The target is an archaeal VapC family toxin from a type II toxin-antitoxin system. The binder is a nanobody, numbered sequentially along its chain rather than by an antibody scheme.

Target sequence: MTCFIDTSMFVAAYNKKDKYHSDANKILSDAFEGEYGTIYTSDYILNETITLILKRMKNVKIAKQLGNAILSSPRINLVVIDTRIVLNAYTTFIKKSYLFDSFTDYTSYEMTKEYNIEHLLSYDSDFDKVDVNRVY

Starting nanobody: QVQLQESGGGLVQAGGSLRLSCAASGSGFGIYVVGWYRQAPGKEREFVAAITGDGVTEYADSVKGRFTISRDNAKNTVYLQMNSLKPEDTAVYYCAVGLALGGDMAYWGQGTQVTVSS

Backbone model:
């Protein structure tokens, strides 16, 4: 089993004011305990997540906690998005620009194919437009 | 599932000390924030102290300077050293884990009774 965690799930789990906080906290904790198998995320997700927490929540302490969790956890496989995935994501964006609102989402979609991701842990319903198994 | 087991509770005279332990089963719990909470009879559960995986601590104002939280990641154990105990500290003490400092907790222990007599 494999899973991928996106920005929306990380933010919900670490922002107690998020309407999904309790659910996300449980889903991610279960993921760390192996419920969804091997955990993947990406440096694009890290970038987007930290930036959003700094700008939206204005909470450096939470940004540091989440950054440390992603960068230091032996349970998270942090993938550096390479040129091949970037080019595939851009090709998908050009052909189907209606799918997602961010380039990060296109890279996450390509990651789901590249790593045969069985569970996408995400609150972003745009992924319901593609063939992924979203856990929310 | 994380299984959490508290120990070290008991009866102590005011001014005394106790050390609570919280042991976690399963894989290492260095990703989690570990918190101590307490609930006195007829009151809501309240926050006592928490420690992040990398050692950042937070305390309730009522225990600052008297209680110290620490963790030993090699043993998957968190400790609460409680000094200068007061009758008002009497409660069931719960260990819990979650992801964010100040956030919700995902797994809870069964609790250990601390009773401080005057």
């Amino acid at each position: 089993m494999t899973c991928f965690i996106d920005t929306s799930m990380f933010v919900a789990a670490y922002n107690k004011k998020d309407k999904y906080h309790s659910d996300a906290n449980k889903i991610l904790s279960d993921a760390f305990e192996g419920e969804y198998g091997t955990i993947y995320t990406s440096d694009y997700i890290l970038n987007e997540t930290i930036t959003l927490i700094l700008k939206r929540m204005k909470n450096v302490k939470i940004a540091k906690q989440l950054g440390n969790a992603i960068l230091s956890s032996p349970r998270i496989n942090l993938v550096v998005i390479d040129t091949r995935i970037v080019l595939n994501a851009y090709t998908t964006f050009i052909k189907k620009s209606y799918l997602f609102d961010s380039f990060t989402d296109y890279t996450s979609y390509e990651m789901t194919k590249e790593y045969n991701i069985e569970h996408l842990l995400s609150y972003d319903s745009d992924f319901d437009k593609v063939d992924v198994n979203r856990v929310y | 599932q994380v299984q959490l087991q508290e120990s070290g509770g008991g009866l102590v005279q005011a001014g005394g000390s106790l050390r609570l332990s919280c042991a976690a089963s399963g894989s290492g719990f260095g990703i989690y924030v570990v918190g101590w909470y307490r609930q006195a009879p007829g009151k809501e559960r309240e926050f006592v102290a928490a420690i992040t995986g990398d050692g950042v601590t937070e305390y309730a104002d009522s225990v600052k300077g008297r209680f110290t939280i620490s963790r030993d990641n090699a043993k998957n154990t968190v400790y609460l050293q409680m000094n200068s105990l007061k009758p008002e500290d009497t409660a069931v003490y719960y260990c819990a884990v979650g992801l964010a400092l100040g956030g919700d907790m995902a797994y809870w222990g069964q609790g250990t009774q601390v009773t401080v007599s005057s």

The site is mostly helical, taking in the target's Tyr14, the stretch from His21 to Glu33, Gln65 and Ala69, with Arg75 in a nearby loop. All structures and binding effects described here are computed predictions, not measurements.

## Positions 31 and 32

What do I31L and Y32F do to the starting design?

The predicted effect is negative. In CDR1, Ile31 rests on the target's Phe32 and Ala69, while Tyr32 hydrogen-bonds to target Ser29 and Glu33. The mutations change a side chain's branching and remove a hydroxyl, but with no reliable pose for the candidate, neither can be singled out.

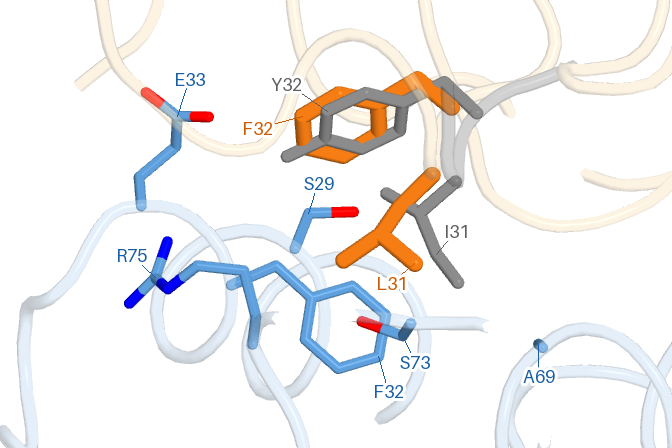
Y32F and I31L near target Ser29, Phe32, Glu33 and Ala69, with old side chains gray, new ones orange and target residues blue. Dashes in these pictures mark polar contacts in a single prediction; the text counts only contacts that most of the models share.

## Positions 104 and 107

How do D104P and Y107F fare in CDR3?

Predicted binding is greatly reduced, and the pose is uncertain. Asp104 hydrogen-bonds to target Ser22 and, through its backbone, to His21 and Asn25; Tyr107 bonds to target Asp30. Proline lacks a backbone NH and phenylalanine a hydroxyl, so either could disrupt this polar patch.

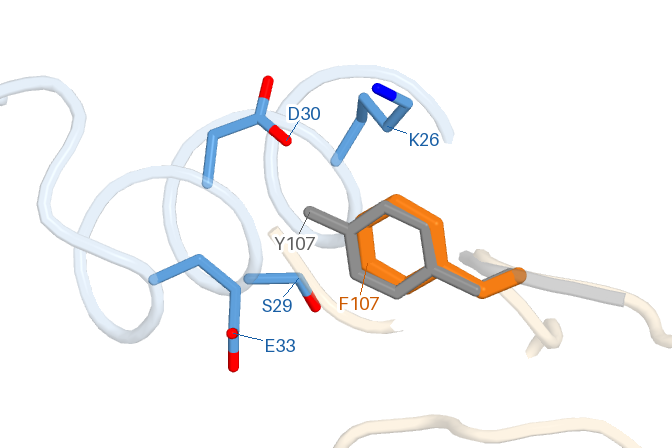
Y107F, laid onto the earlier pose, beside target Lys26, Ser29, Asp30 and Glu33.

## Positions 26 and 30

What happens when CDR1 takes G26S and G30T?

This candidate is a better predicted binder and becomes the current lead. Neither glycine has a steady target contact, nor does the new Thr30, but Ser26 hydrogen-bonds to target Glu33. A hydroxyl meeting a carboxylate is a plausible source of the gain, though replacing glycines may also steady the loop.

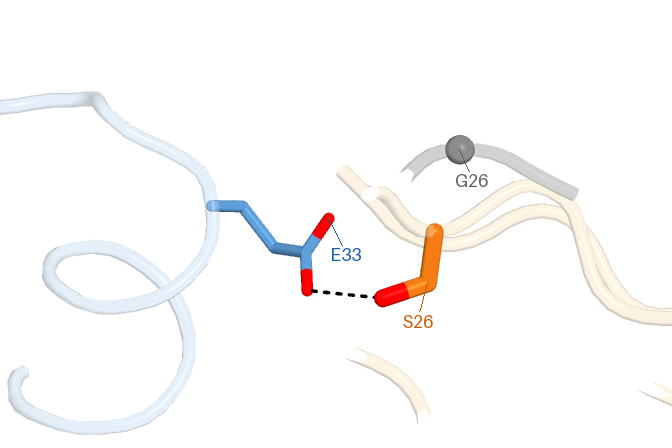
G26S beside target Glu33.

## Positions 99 and 103

What comes of L99I with G103V?

The pair is predicted to be strongly deleterious. In CDR3, Leu99 nestles against the target's Tyr14, Leu28 and Phe32, while Gly103 grazes target Lys16 and His21. Both replacements branch close to the backbone and may strain the loop, but no dependable pose emerges to show it.

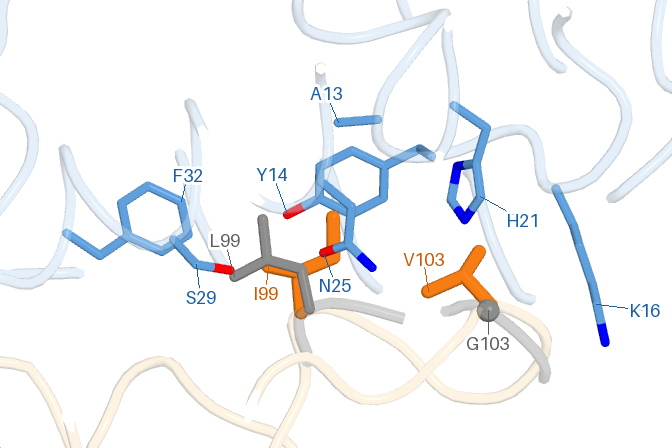
L99I and G103V near target Tyr14, Lys16, His21 and Phe32.

## Positions 99 and 102

And L99V with G102Q?

The candidate scores far below the current lead and cannot be placed with confidence. Valine may be too short for leucine's hydrophobic patch, while glutamine adds bulk where Gly102 only brushes target Lys16.

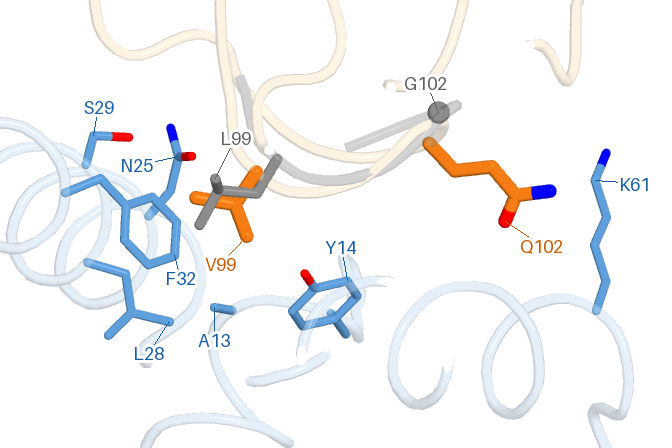
L99V and G102Q near target Tyr14, Leu28, Phe32 and Lys61.

## Positions 100 and 106

How does CDR3 respond to A100V and A106E?

Predicted binding is reduced. Val100 keeps alanine's contact with target Tyr14 and also reaches Ile62, while Glu106 lies against target Lys26 and Ser29 instead of Asn25 and Lys26. However, Leu99 loses its backbone hydrogen bond to target Asn25, and Tyr32 its packing on target Ser29. The larger side chains may nudge the nanobody out of position.

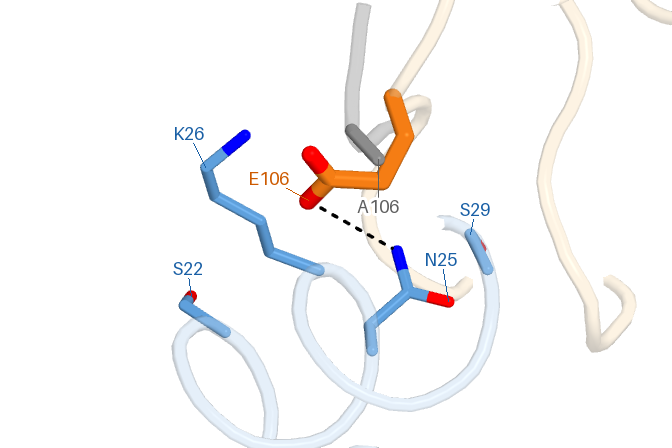
A106E among target Ser22, Asn25, Lys26 and Ser29.

## Positions 99 and 104

What is the effect of L99I alongside D104E?

The predicted effect is strongly negative, with no trustworthy pose. Isoleucine reshapes the side chain facing target Tyr14, Leu28 and Phe32, and glutamate may overreach aspartate's bond to target Ser22. Keeping hydrophobicity and charge appears insufficient here.

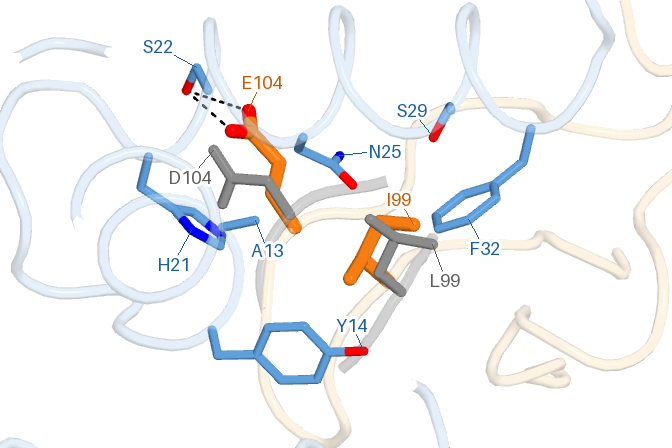
L99I and D104E near target Tyr14, His21, Ser22 and Phe32.

## Positions 32, 103 and 104

Where do Y32I, G103F and D104A leave the design?

It is a much poorer predicted binder. The mutations remove the ring lying on target Ser29 and Glu33, add bulk near target Lys16 and His21, and delete the carboxylate facing target Ser22. With the pose unresolved, their shares of the loss are unknown.

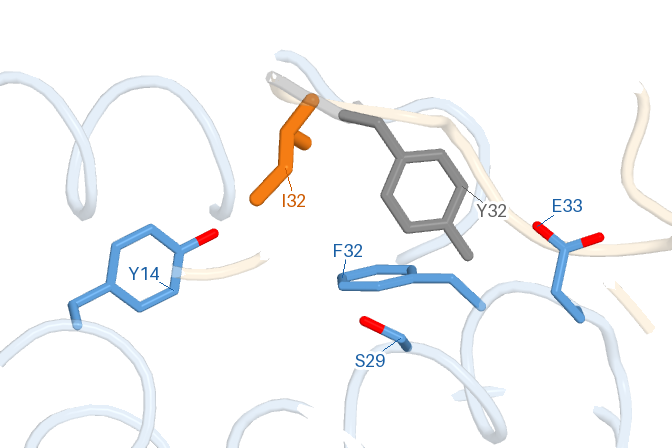
Y32I, laid onto the earlier pose, near target Tyr14, Ser29, Phe32 and Glu33.

## Positions 32 and 101

How does Y32F fare with L101F?

This candidate scores below the current lead. The binder's Phe32 still lies on target Ser29 and Glu33 but loses tyrosine's hydrogen bonds, while the backbones of Ser27 and Gly28 gain bonds to target Glu33. Phe101, like leucine, hardly reaches target Gln65. These mixed changes do not clearly explain the decline.

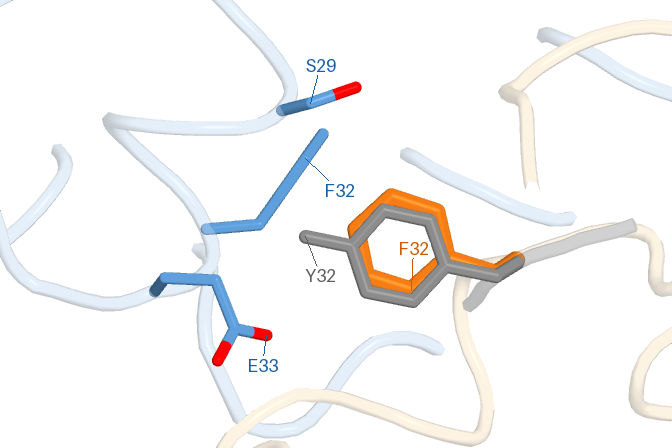
Y32F beside target Ser29, Phe32 and Glu33.

## Positions 26, 98 and 107

What follows from S26R, G98S and Y107D?

Together they are predicted to be highly deleterious, and no convincing pose results. Arginine replaces the hydroxyl bonded to target Glu33, and serine adds a side chain where Gly98 skims target Asn25. Aspartate gives up Tyr107's packing on target Lys26 and Ser29 and could repel its partner, Asp30.

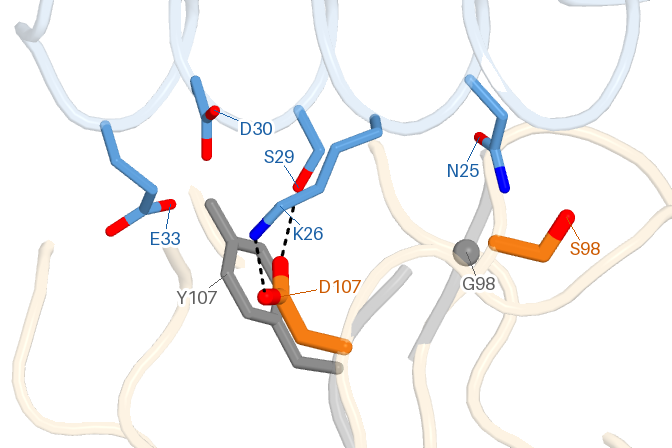
Y107D and G98S near target Asn25, Lys26, Ser29 and Asp30.

## Positions 99 and 102 again

What about L99A with G102E?

Predicted binding is sharply reduced. Ala99 still touches target Tyr14, and its backbone bonds to Asn25 and now Gln65, but it no longer reaches the target's Leu28 or Phe32. Glu102 merely grazes target Lys16 and Lys61. CDR1 also shifts, with Ile31 leaving target Ala69 for Ser73 and Ile76. Lost hydrophobic packing is a likely contributor.

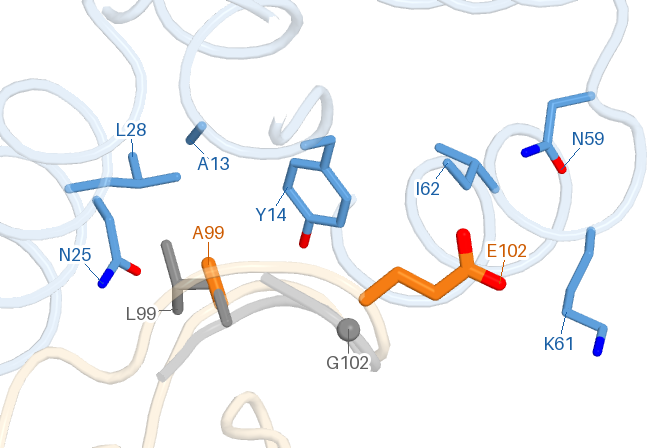
L99A and G102E near target Tyr14, Leu28, Lys61 and Ile62.

## Positions 26 and 102

How do S26K and G102W compare with the current lead?

They score far below it. Despite its opposite charge, Lys26 makes only glancing contact with target Glu33, losing serine's hydrogen bond, and Trp102 scarcely meets target Lys16. Asp104 gains a salt bridge to that lysine, but Leu99 loses its bond to target Asn25, and Tyr32 and Ala106 lose packing, suggesting that both loops are disturbed.

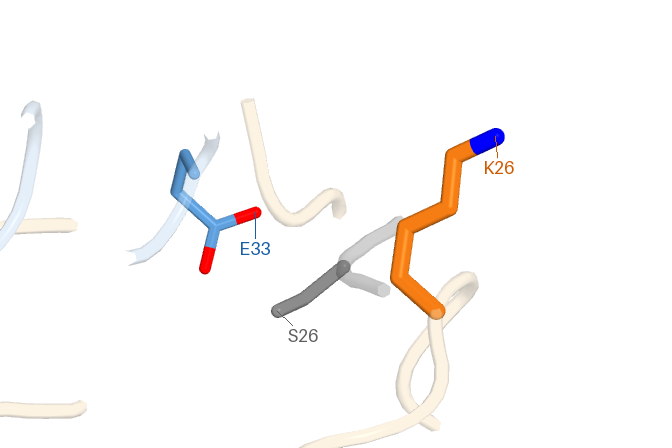
S26K beside target Glu33.

## Positions 103 and 104

What do G103A and D104Y bring?

The predicted effect is heavily negative, and the pose is unreliable. Tyrosine may crowd the spot where aspartate fits against target His21 and Ser22, and alanine may restrict a bend that glycine allows.

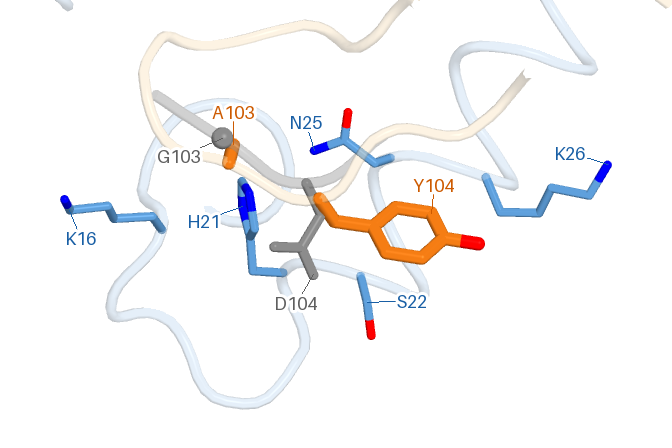
D104Y and G103A near target Lys16, His21, Ser22 and Asn25.

## Positions 28, 31 and 106

What happens with G28S, I31V and A106S?

Predicted binding is improved, and all three join the current lead. Where glycine only skirted the target, Ser28 packs against the target's Phe32 and hydrogen-bonds to its backbone. Val31 retains isoleucine's contacts with that residue and Ala69. Ser106 swaps alanine's packing for hydrogen bonds to target Asn25 and Ser29. The serines plausibly help by adding polar contacts with little bulk.

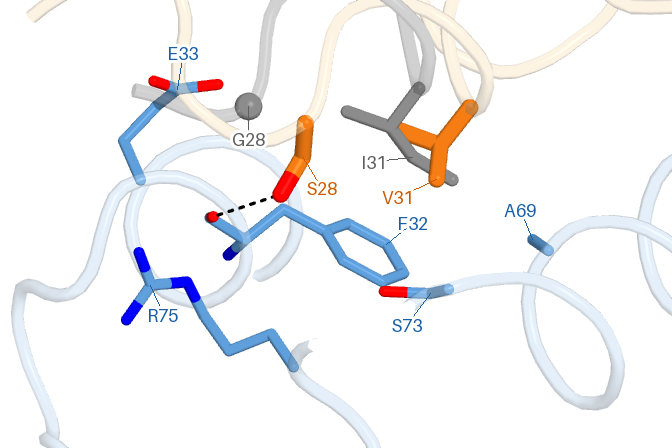
I31V and G28S near target Phe32, Glu33, Ala69 and Arg75.

## Positions 32 and 52

And Y32F together with T52S in CDR2?

The combination is predicted to be beneficial and becomes the current lead. The binder's Phe32 keeps its packing on target Ser29 and Glu33 without tyrosine's hydrogen bonds, and Ser28 gains a backbone bond to that glutamate. Ser52, like threonine, rests on target Gln65, now joined by Leu101. Y32F also appears in poorer candidates, so its value may depend on the accompanying residues.

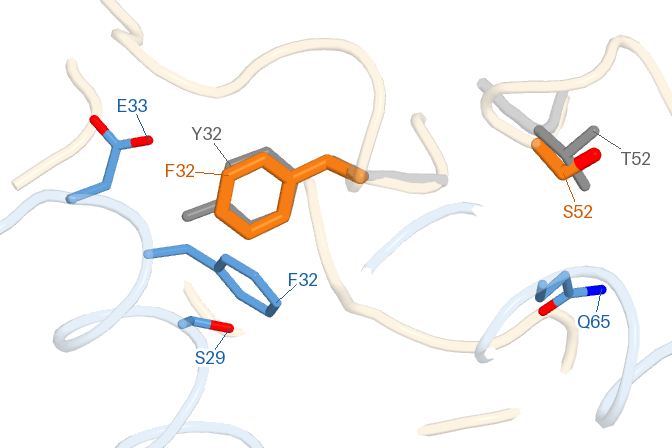
Y32F and T52S near target Ser29, Glu33 and Gln65.

## Positions 26 and 107

How does the design take S26R with Y107M?

It becomes a far poorer predicted binder with no credible pose. Methionine cannot reproduce Tyr107's hydrogen bond to target Asp30, and arginine may be too long to copy Ser26's bond to target Glu33.

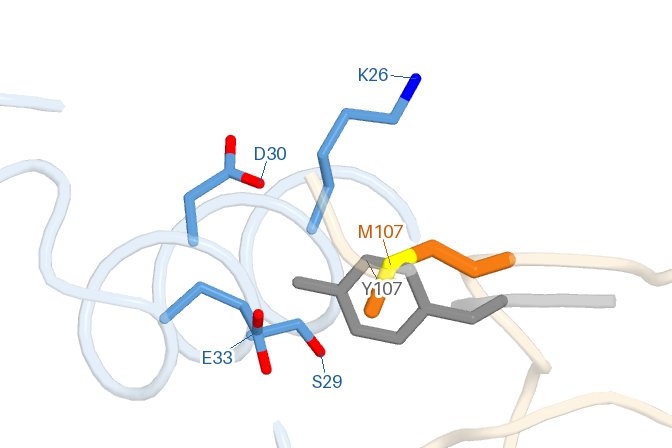
Y107M near target Lys26, Ser29, Asp30 and Glu33.

## Positions 26 and 101

What results from S26E and L101F?

Predicted binding is markedly reduced. Glu26 loses serine's hydrogen bond to the like-charged target Glu33. Phe101 keeps leucine's hold on target Gln65 and adds packing on Lys61, which also gains a salt bridge from the binder's Glu58. These gains apparently fail to offset the losses, which include Ser27's bond to target Glu33, Ser28's packing on target Phe32 and Leu99's bond to target Asn25.

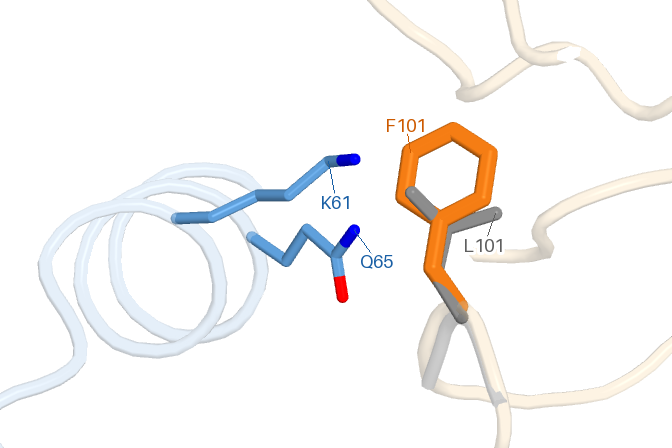
L101F beside target Lys61 and Gln65.

## Positions 28, 32 and 104

What do S28R, F32Y and D104G do?

The candidate scores far below the current lead. Arg28 packs on the target's Phe32, Pro74 and Arg75, but forfeits serine's hydrogen bonds and brings positive charges together. Tyr32 regains bonds to target Ser29 and Glu33 but loses its packing there. Gly104 keeps the backbone bonds yet loses aspartate's grip on target His21 and Ser22. Repulsion and lost contacts may both contribute.

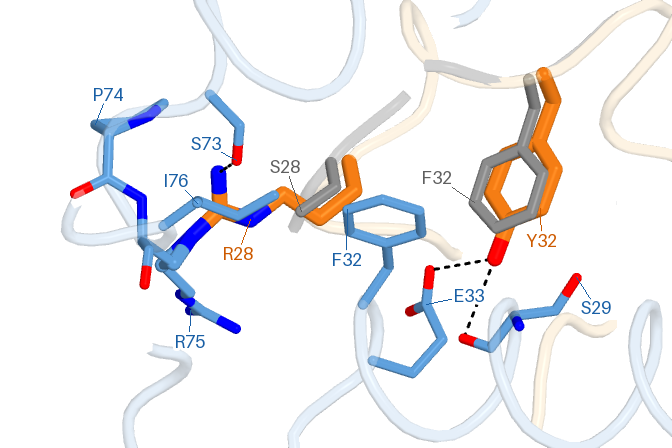
S28R and F32Y near target Ser29, Phe32, Glu33, Pro74 and Arg75.

## What this target wants

The best design carries G26S, G28S, G30T, I31V, Y32F, T52S and A106S. It is a far better predicted binder than the start, with a moderately confident modelled interface.

Final nanobody: QVQLQESGGGLVQAGGSLRLSCAASSSSFTVFVVGWYRQAPGKEREFVAAISGDGVTEYADSVKGRFTISRDNAKNTVYLQMNSLKPEDTAVYYCAVGLALGGDMSYWGQGTQVTVSS

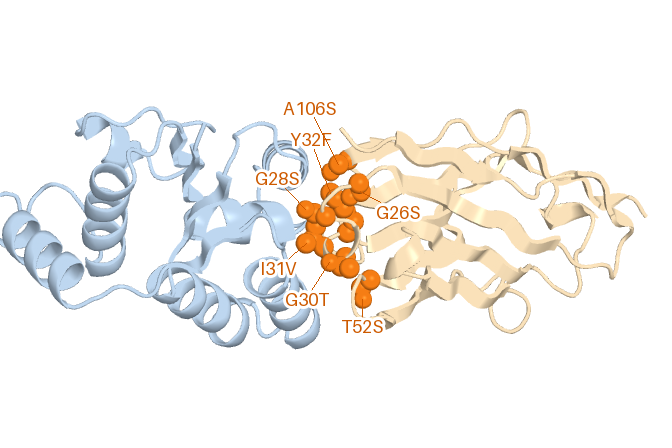
The whole final complex, target pale blue and binder pale orange, with side chains that differ from the start as orange spheres.

Since mutations always come in groups, individual preferences are inferences. The predictions favor a hydrophobic anchor of Leu99 against the target's Tyr14, Leu28 and Phe32, supported by a compact Val31 on target Phe32 and Ala69 and an aromatic ring at binder position 32 over target Ser29 and Glu33.

Around this core they favor short hydrogen-bonding side chains: serines at 26 to 28 facing target Phe32, Glu33 and Arg75, Asp104 at target His21 and Ser22, and Ser106 at target Asn25 and Ser29. Tyr107 supplies a hydroxyl to target Asp30, while Ser52 and Leu101 cover target Gln65.

They disfavor replacing Leu99, Asp104 or Tyr107, enlarging Leu101, Gly102 or Gly103, and placing long charged side chains at binder positions 26, 28 or 106.